Q: What is the target here?
A: It is a hemerythrin-like domain-containing protein from the bacterial family Sphingomonadaceae, and the sequence used may be only one domain of it. Proteins of this family are typically helical bundles. Everything said here about structure or binding is a computed prediction; nothing has been measured.

Q: These are the two starting sequences. The binder is a minibinder of 75 residues.
Target: MASTTKSKAAAHQARRTSTPKPGTRRKAVAAEPIADTGASAAATAEDPVSPSASFDRSNVFKIAGAAALGVVAGLAANFGRKLAVQAPTVLAGGWRDALAAEHKAVLRLFELIEATDDSQTARRSVLLTQIKHALGKHAFQEENVIYPALRDHGEGTEAERLVSDHGEVKHALFELERMPRQGEAFIARLRALRSSLEVHMRAEEEDLFPLLDARLDEAASRELTSRMNKEGLKLA
Starting binder: GKSIEELKQEVEEKHAATEFDDEDTLNDFTNWLMKNYFKAMANVDPGDGKKAAEVFAFFAGIYTSAVLRYAASQQ

In silico complex, binder last:
């Protein structure tokens, strides 16, 4: 009675089984992608100006002791990280243009990862982490600020659809994280995700964001921009 | 547009005039500061790494001061 009656179930589960996650070598990856989309300032902001000789010593002396120098260096590095992530947002001036710039930055990361070959598995892991960070920060702004505004201005059904799309994106990123970085399956999954993101982003940029923008007076638009930028800074 | 020195002065004035006693104020100031950093960097010649480092050090210093003032206000 050693029957293999599980061939159907095993094949089904083999496609959907949550195997243990790949190694967690995703450090530092999130800092790189925004620099690629920035002007020359983004490239400069990525330059580690860590040599202590480059700091203004008169300001440091107002903060006593060697522990204070460590705090100052850490805060300067944090400022550099925030610049790299927030560059598209703060350079755009308004919420609608900022989100469009972030869309372009994310799509550029997809172009970069899709241009890799199987010998570049480390680069693929770096780029995937950058994609996850950029999309996570981007979606957080939309879900907490922009989509509620869409709902409050008469587009509640569309806001719910956009939130549902984000759920599918998060699921796709969960799947990609567990996939081997080499092979056609990884790149094919990235292309499928990019394709669905492009449809989602077009609906926002061509239809729903212009609708919301037209329904906001200048003061309301500035407030929405301010709230969105503050939410994005939390995950930057 | 504004020169790097005019931007630095504007930044110093706003930093001095701001009371960093809540997180929203710190975050609003930080976003405004970053916008002005990029304005200042737009006036740095490409490849002038010394000027770029000077501009970064100034703005990072203002950020550091704002964060420390906020932290002090919470004690």
């Amino acid at each position: 009675m050693a029957s293999t009656t599980k061939s159907k179930a095993a094949a089904h589960q083999a496609r959907r089984t949550s195997t243990p996650k790949p190694g967690t070598r995703r450090k530092a990856v999130a800092a790189e992608p925004i620099a690629d989309t920035g002007a020359s300032a983004a490239a400069t902001a990525e330059d580690p100006v860590s040599p202590s000789a480059s700091f203004d010593r008169s300001n440091v002396f107002k903060i006593a002791g060697a522990a204070a120098l460590g705090v100052v260096a850490g805060l300067a590095a944090n400022f550099g990280r925030k610049l790299a992530v927030q560059a598209p947002t703060v350079l755009a001036g308004g919420w609608r243009d900022a989100l469009a710039a972030e869309h372009k930055a994310v799509l550029r990361l997809f172009e970069l990862i899709e241009a890799t070959d199987d010998s570049q598995t480390a680069r693929r892991s770096v780029l995937l982490t950058q994609i996850k960070h950029a999309l996570g920060k981007h979606a957080f702004q939309e879900e907490n600020v922009i989509y509620p505004a869409l709902r409050d201005h008469g587009e509640g059904t569309e806001a719910e659809r956009l939130v549902s799309d984000h759920g599918e994106v998060k699921h796709a990123l969960f799947e990609l994280e567990r996939m081997p970085r080499q092979g056609e399956a990884f790149i094919a999954r990235l292309r499928a995700l990019r394709s669905s993101l492009e449809v989602h982003m077009r609906a926002e940029e061509e239809d729903l964001f212009p609708l919301l923008d037209a329904r906001l007076d200048e003061a309301a638009s500035r407030e929405l921009t301010s709230r969105m930028n503050k939410e994005g800074l939390k995950l930057a | 547009g504004k020169s790097i020195e005019e931007l630095k002065q504007e930044v110093e004035e706003k930093h001095a005039a701001t009371e960093f006693d809540d997180e929203d104020t710190l975050n609003d100031f930080t976003n405004w500061l970053m916008k002005n950093y990029f304005k200042a960097m737009a006036n740095v010649d490409p490849g002038d790494g010394k000027k770029a480092a000077e501009v970064f050090a100034f703005f990072a210093g203002i950020y550091t001061s704002a964060v420390l003032r906020y932290a002090a206000s919470q004690q």
Where does the binder sit?
A: It sits on two helical stretches of the target. One runs from Val71 to Leu91 and offers mostly nonpolar side chains, among them Leu75, Phe79, Leu83 and Val90, with Lys82 alongside. The other runs from Thr225 to Lys234 and mixes Leu233 with Asn229, Lys230 and Lys234. The binder covers them with its helices 2 and 3.

Q: Start with helix 2, where the binder's Asn31 hydrogen-bonds to the target's Gln86 and, through its side chain, to the backbone of Asn229. Is methionine in place of Asn31 a neutral change as far as binding goes?
A: Yes, predicted neutral, so the working design stays as it is. Met31 packs on the target's Val90, Asn229 and Leu233. Nonpolar contact probably makes up for the lost hydrogen bonds.

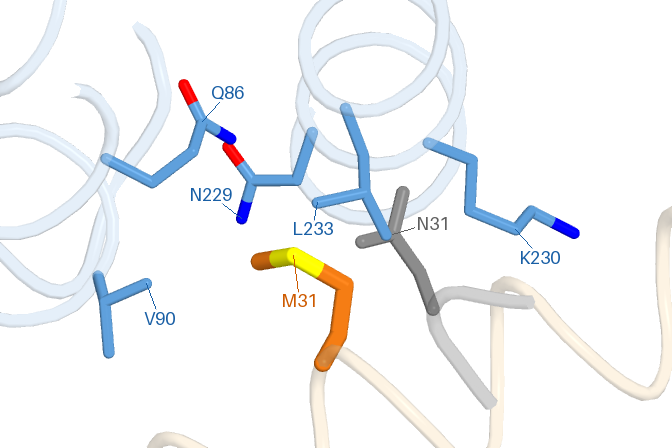
Methionine in place of the binder's Asn31, with the old side chain gray, the new one orange and target residues including Gln86, Val90 and Asn229 blue. Only one of the repeated predictions is pictured each time, with dashes for its possible hydrogen bonds; the text follows the consensus of the predictions, so the two can differ.

Q: Next, three mutations together on helix 2: leucine in place of Met34, glycine in place of Lys35 and arginine in place of Tyr37. Met34 packs on the target's Phe79, Lys82, Leu83, Gln86 and Val90, Lys35 grazes Val90, and Tyr37 packs on Leu83. Is this candidate an improvement over the working design?
A: No, it's a predicted step backward, and it is dropped. The model settles on no reliable binding pose, so the new contacts can't be read. Arginine's charge may suit the nonpolar surface around Leu83 poorly, but the three mutations can't be separated.

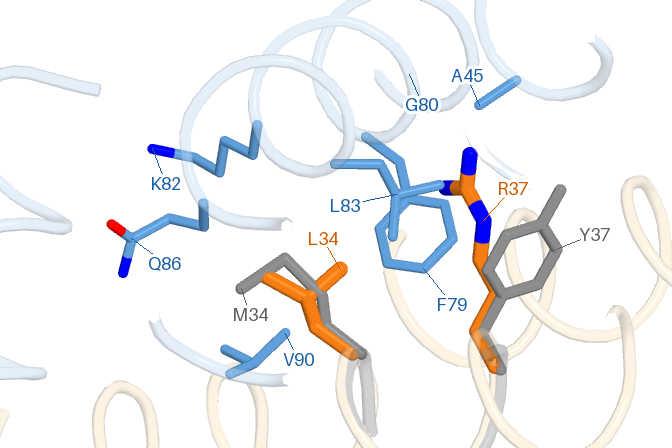
Leucine in place of Met34 and arginine in place of Tyr37, laid onto the earlier design's pose near the target's Phe79, Leu83 and Val90.

Q: Now valine in place of Asn27, which packs on the target's Leu233, together with isoleucine in place of Tyr63. Tyr63, on helix 3, packs on Leu75, Phe79 and Lys82 and hydrogen-bonds to Asn78. Does the pair make the association less stable?
A: Yes, it is predicted to be less stable, and the working design is kept. Again no dependable pose emerges. Isoleucine's side chain can't hydrogen-bond to Asn78, which may contribute, though Val27 could share the blame.

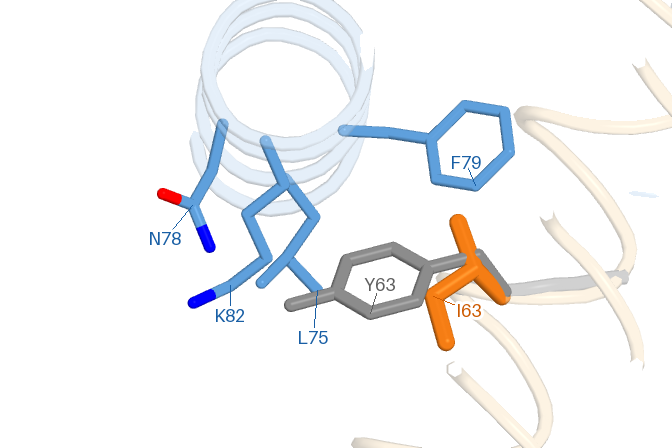
Isoleucine in place of Tyr63, laid onto the earlier design's pose beside the target's Leu75, Asn78, Phe79 and Lys82.

Q: What happens to binding with phenylalanine in place of Leu33, which packs on the target's Phe79, and leucine in place of Ala57, a helix 3 residue with no steady contact?
A: It gets weaker by prediction, so neither mutation is kept. The pose is too uncertain to show what the new residues touch. Both side chains are larger than the ones they replace and may be hard to fit, but which one matters is unknown.

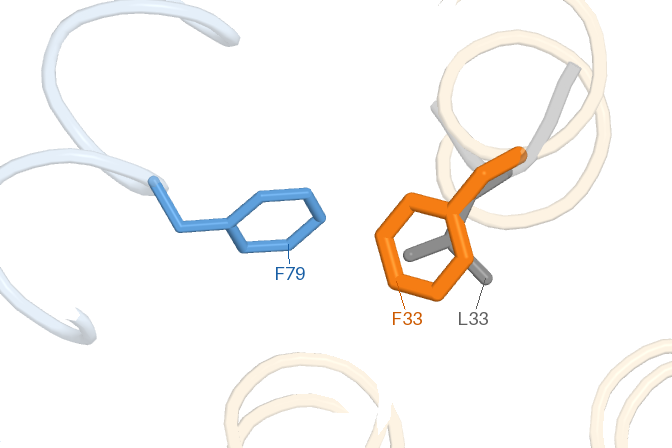
Phenylalanine in place of Leu33, laid onto the earlier design's pose next to the target's Phe79.

Q: Take glutamine in place of Asp28 and valine in place of Thr64. Asp28 packs on the target's Lys230 and forms a salt bridge with it; Thr64 packs on Val72 and Leu75. Would you expect the pair to destabilise the complex?
A: Yes, the complex is likely destabilised, and the working design stands. No trustworthy pose is available to explain it. Glutamine has no charge to pair with Lys230, but this candidate can't show whether that is the cause.

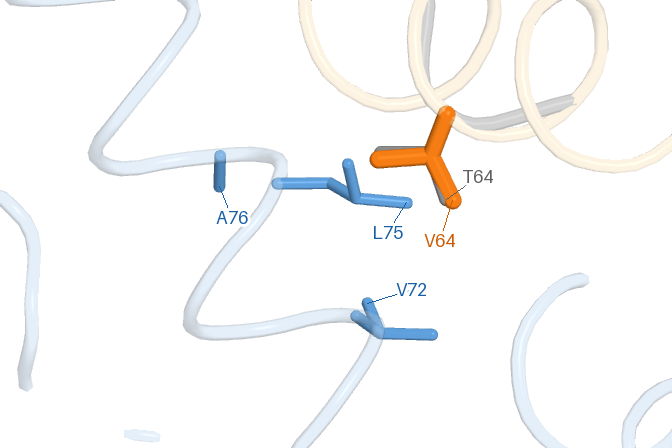
Valine in place of Thr64, laid onto the earlier design's pose near the target's Val72, Leu75 and Ala76.

Q: Then try position 28 alone. Is glycine in place of Asp28, which removes the salt bridge to the target's Lys230, a neutral change?
A: Yes, neutral by prediction, and it is not carried forward. Gly28 only grazes Lys230, while the pose shifts and the binder's Asn31 gains contact with Val90. The salt bridge seems to add little here, perhaps because it lies among polar, exposed groups.

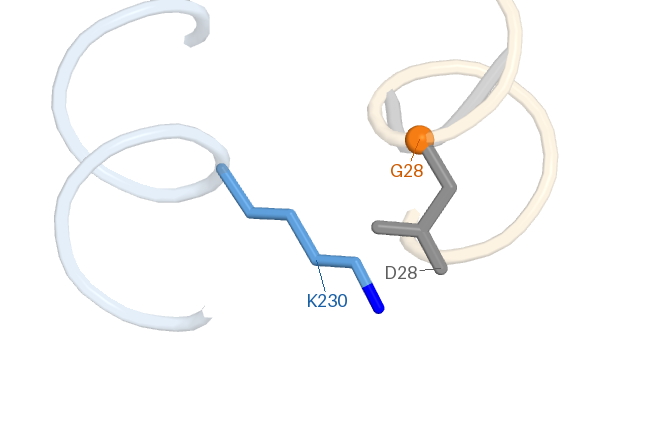
Glycine in place of Asp28, with the old binder laid onto the new pose near the target's Lys230.

Q: Back to Asn27, which touches only the target's Leu233. Is tyrosine in its place an improvement over the working design?
A: Yes, a predicted improvement, and Tyr27 joins the working design. It packs on Lys230, Leu233 and Lys234, and the binder's Met34 now reaches Leu233 too. A large aromatic side chain probably covers this mix of leucine and lysines better than a small polar one.

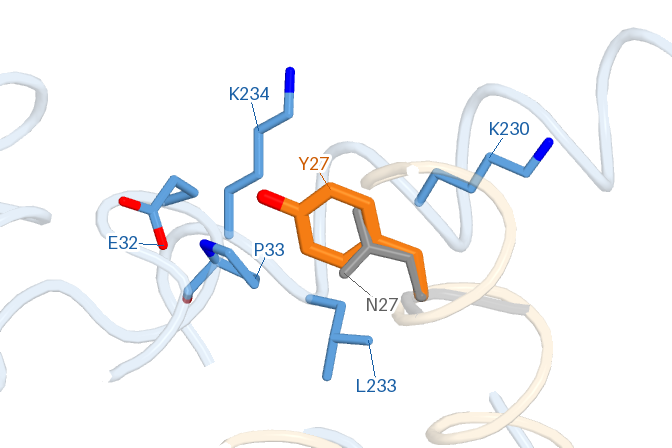
Tyrosine in place of Asn27, with the old binder laid onto the new pose near the target's Lys230, Leu233 and Lys234.

Q: With Tyr27 in place, Asn31 hydrogen-bonds to the target's Gln86 and the backbone of Asn229, and also packs on Val90. Does tyrosine in place of Asn31 make the association less stable?
A: No, predicted stability is about the same, and Asn31 stays. Tyr31 packs on Val90, Asn229 and Leu233 and hydrogen-bonds to Asn229. Elsewhere the binder's Ala60 loses Phe79 and its Tyr63 loses Lys82, which may offset the gain.

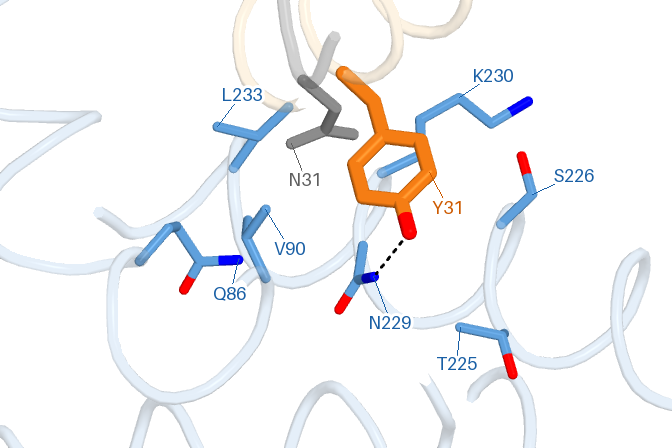
Tyrosine in place of Asn31, near the target's Val90, Asn229 and Leu233.

Q: What happens to binding with threonine in place of Ser3, a loop residue with no steady contact with the target?
A: Nothing much; it's predicted to be roughly unchanged, and Ser3 stays. Thr3 makes no steady contact either, though the pose shifts and Asn31 packs on the target's Asn229. Such a small change away from the interface would be expected to do little.

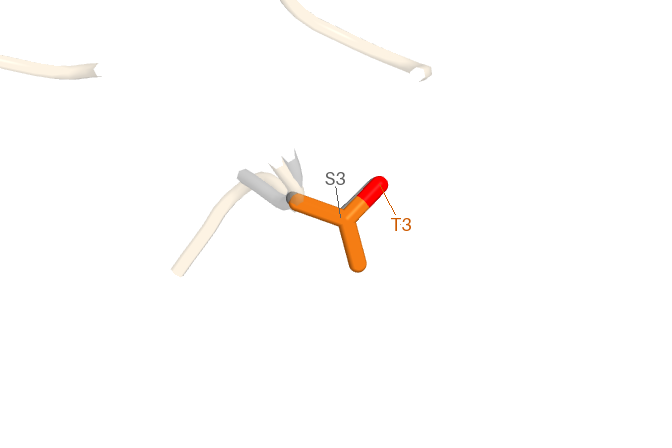
Threonine in place of Ser3, with the old binder laid onto the new pose and no target residue close enough to show.

Q: Would you expect alanine in place of Gly61, on helix 3 and also without steady target contact, to destabilise the complex?
A: No, stability likely stays the same, and Gly61 is kept. Ala61 still touches nothing steadily. Asn31 gains the target's Asn229 while Ala60 loses Phe79, so the indirect shifts may cancel.

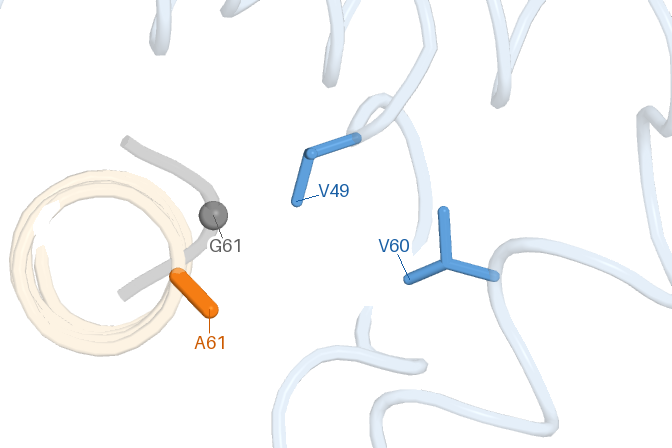
Alanine in place of Gly61, with the target's Val49 and Val60 drawn.

Q: Now three at once: threonine in place of Ser3, tyrosine in place of Asn31 and isoleucine in place of Met34. Met34 currently packs on the target's Phe79, Lys82, Leu83, Gln86, Val90 and Leu233; Ser3 and Asn31 are as before. Is the set neutral?
A: No, it's predicted to be beneficial, and all three mutations enter the working design. Tyr31 packs on Val90, Ser226 and Asn229, and Ile34 keeps Phe79, Leu83, Val90 and Leu233. The binder's Phe38 loses Val90. Thr3 and Tyr31 each look neutral alone, so Ile34 or the combination may matter, but Ile34 is never tested by itself.

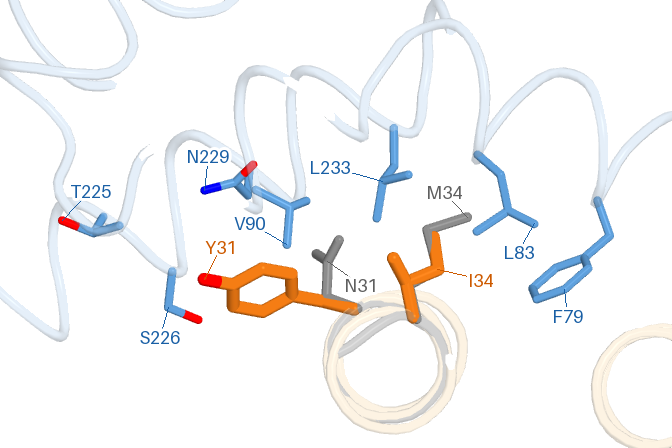
Tyrosine in place of Asn31 and isoleucine in place of Met34, with the old binder laid onto the new pose near the target's Leu83, Val90 and Asn229.

Q: Tyr63 hydrogen-bonds to the target's Asn78 and packs on Phe79 and Lys82. Is methionine in its place an improvement?
A: No, it's a large predicted step backward, and Tyr63 stays. Met63 keeps only Phe79, and the binder's Ala60 loses Phe79 as well. Methionine is nonpolar but can't replace the tyrosine's hydrogen bond, a likely part of the loss.

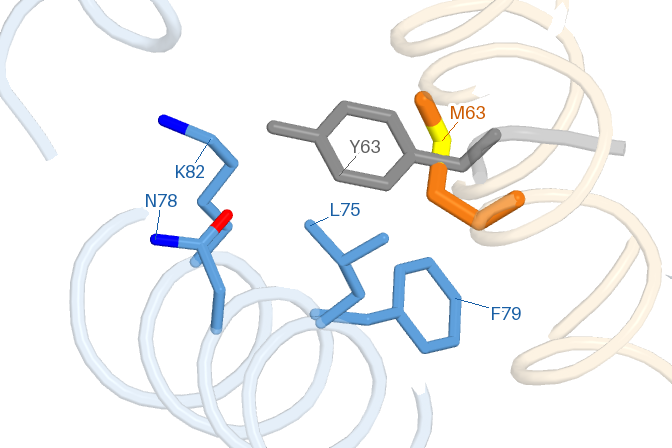
Methionine in place of Tyr63, beside the target's Asn78, Phe79 and Lys82.

Q: Thr30 just brushes the target's Leu233. Does isoleucine in its place make the association less stable?
A: No, the association is predicted to become more stable, and Ile30 is carried forward. Yet Ile30 also just brushes Leu233. Tyr63 gains packing on Asn78, while Leu33 loses Phe79. A more nonpolar side chain may suit Leu233, but the contacts don't really account for the gain.

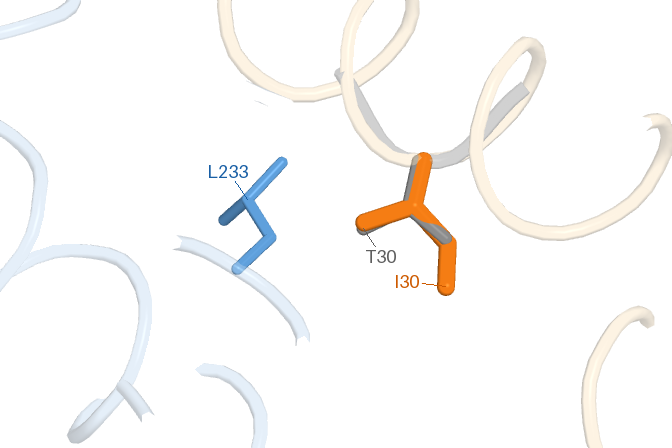
Isoleucine in place of Thr30, with the old binder laid onto the new pose near the target's Leu233.

Q: What happens to binding with glutamine in place of Asn36 and lysine in place of Gly61, neither of which has steady target contact?
A: It improves by prediction, and both mutations are kept. Neither new residue touches the target steadily. Ile30 now packs on Leu233 and Lys35 on Val90, while Ile34 loses Phe79. Any benefit is probably indirect, and the two can't be told apart.

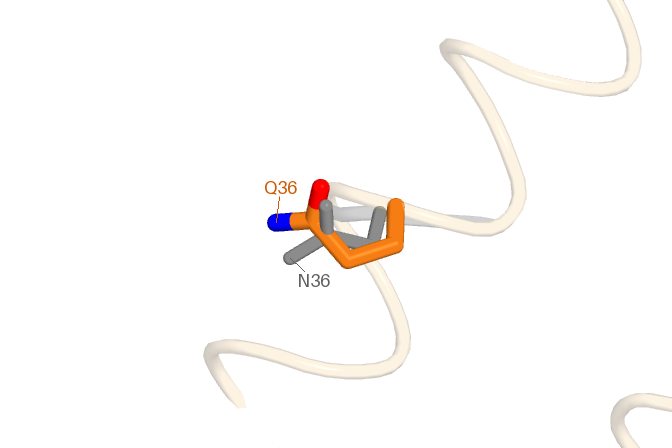
Glutamine in place of Asn36, with no target residue close enough to show.

Q: Consider tyrosine in place of Asp28, which holds its salt bridge to the target's Lys230, plus leucine in place of Tyr63, which packs on Leu75, Asn78, Phe79 and Lys82 and hydrogen-bonds to Asn78. Would the pair destabilise the complex?
A: Yes, the complex is likely destabilised, by a large margin, and both are dropped. Tyr28 packs on Ser226 and Lys230, but Leu63 keeps only Phe79. The binder's Lys35, Phe56 and Leu68 also lose contacts, while Asp24 gains Lys230. Losing the Asn78 hydrogen bond fits the methionine result, though Tyr28's share is unknown.

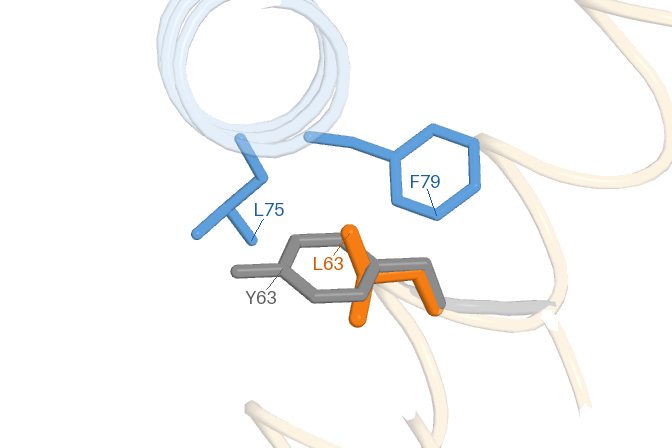
Leucine in place of Tyr63, with the old binder laid onto the new pose near the target's Leu75 and Phe79.

Q: Val67 packs on the target's Leu75 from helix 3. Is serine in its place neutral?
A: Yes, predicted neutral, and Val67 stays. Ser67 still touches Leu75, though Lys35 loses Val90. This position probably contributes little nonpolar contact to begin with.

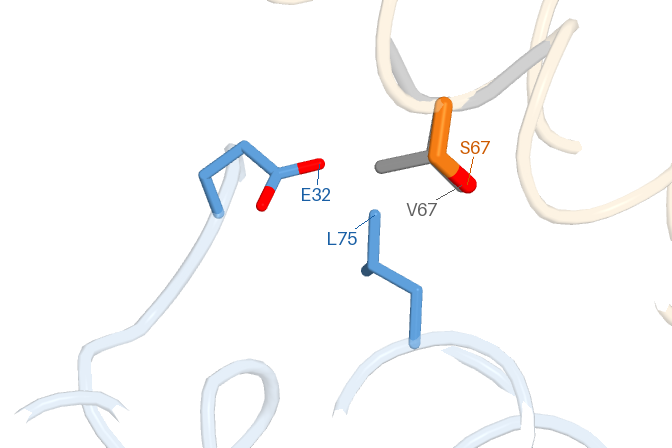
Serine in place of Val67, with the old binder laid onto the new pose near the target's Leu75.

Q: Is arginine in place of Tyr27, which packs on the target's Lys230, Leu233 and Lys234, an improvement?
A: No, it's a large step backward in the predictions, and Tyr27 stays. No reliable pose is found. Placing a positive charge beside two lysines probably invites repulsion, and the aromatic ring is lost too.

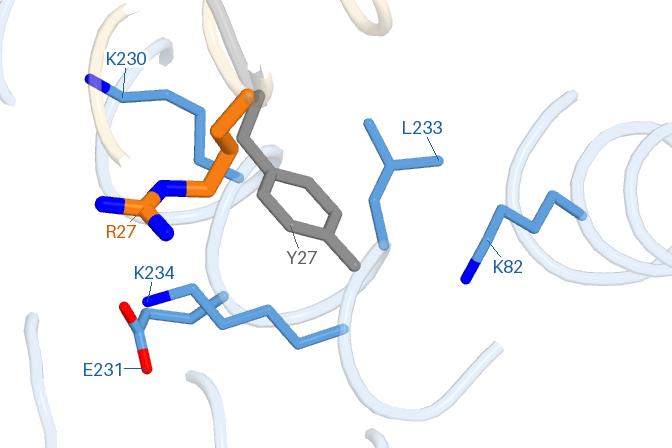
Arginine in place of Tyr27, laid onto the earlier design's pose near the target's Lys230, Leu233 and Lys234.

Q: Finally, glutamine in place of Glu23, histidine in place of Asp24 and leucine in place of Phe38. Glu23 and Asp24 form salt bridges with the target's Lys234 and Lys230, and Phe38 packs on Leu83, Ala87 and Leu91. Is the association less stable?
A: No, predicted stability is about the same, and the working design is unchanged. Gln23 and His24 only graze those lysines. Leu38 packs on Ala87, Val90 and Leu91, and Tyr31 gains Lys230, but Asp28, Ile34 and Lys35 each lose a contact. Leucine's nonpolar contact may help balance the lost charge pairs.

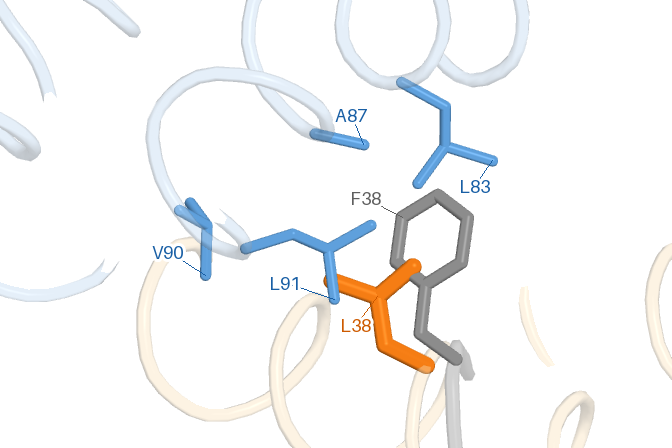
Leucine in place of Phe38, near the target's Leu83, Ala87, Val90 and Leu91.

Q: Which design ends up best?
A: The one carrying Thr3, Tyr27, Ile30, Tyr31, Ile34, Gln36 and Lys61. It is predicted to bind far better than the start, with a confidently modelled interface.
Final binder: GKTIEELKQEVEEKHAATEFDDEDTLYDFIYWLIKQYFKAMANVDPGDGKKAAEVFAFFAKIYTSAVLRYAASQQ

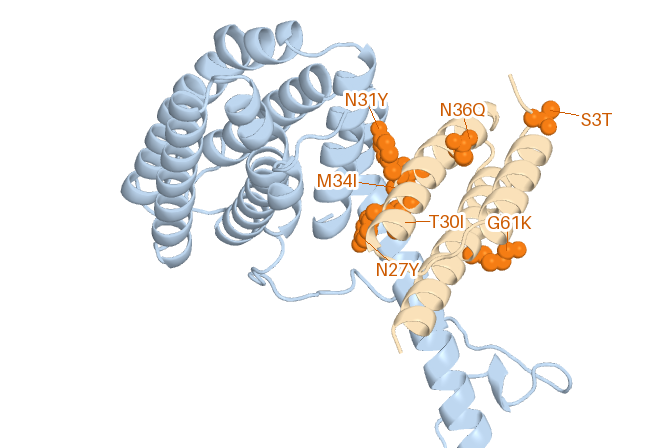
The whole final complex, target pale blue and binder pale orange, with the side chains that differ from the start as orange spheres.

Q: So what does this target want from a binder?
A: The predictions favor a nonpolar helical face with a few well-placed tyrosines. Position 63 is the clearest: keep tyrosine, which packs around the target's Phe79 and hydrogen-bonds to Asn78. Methionine alone costs a lot there, and the isoleucine and leucine candidates also fare worse, though each carries a second mutation. Position 27 favors tyrosine over asparagine against Leu233 and its neighboring lysines; avoid arginine there.

Around Leu83, Val90 and Leu233, nonpolar side chains suit positions 30 and 34, with isoleucine at 34 supported only as part of a set. Position 31 is tolerant: asparagine, methionine and tyrosine come out alike when swapped singly. Phe38 fills the groove by Leu83, Ala87 and Leu91, and leucine there is tolerated in the one set that includes it.

Acidic residues at 23, 24 and 28 can pair with Lys230 and Lys234, but the predictions don't show that they are essential. Glycine at 28 is neutral, while the poorer results with glutamine or tyrosine there come with other mutations. Position 67 accepts serine. Changes away from the interface, such as those at 36 and 61, can accompany a gain, but the contacts don't say why, so they are best tested one at a time.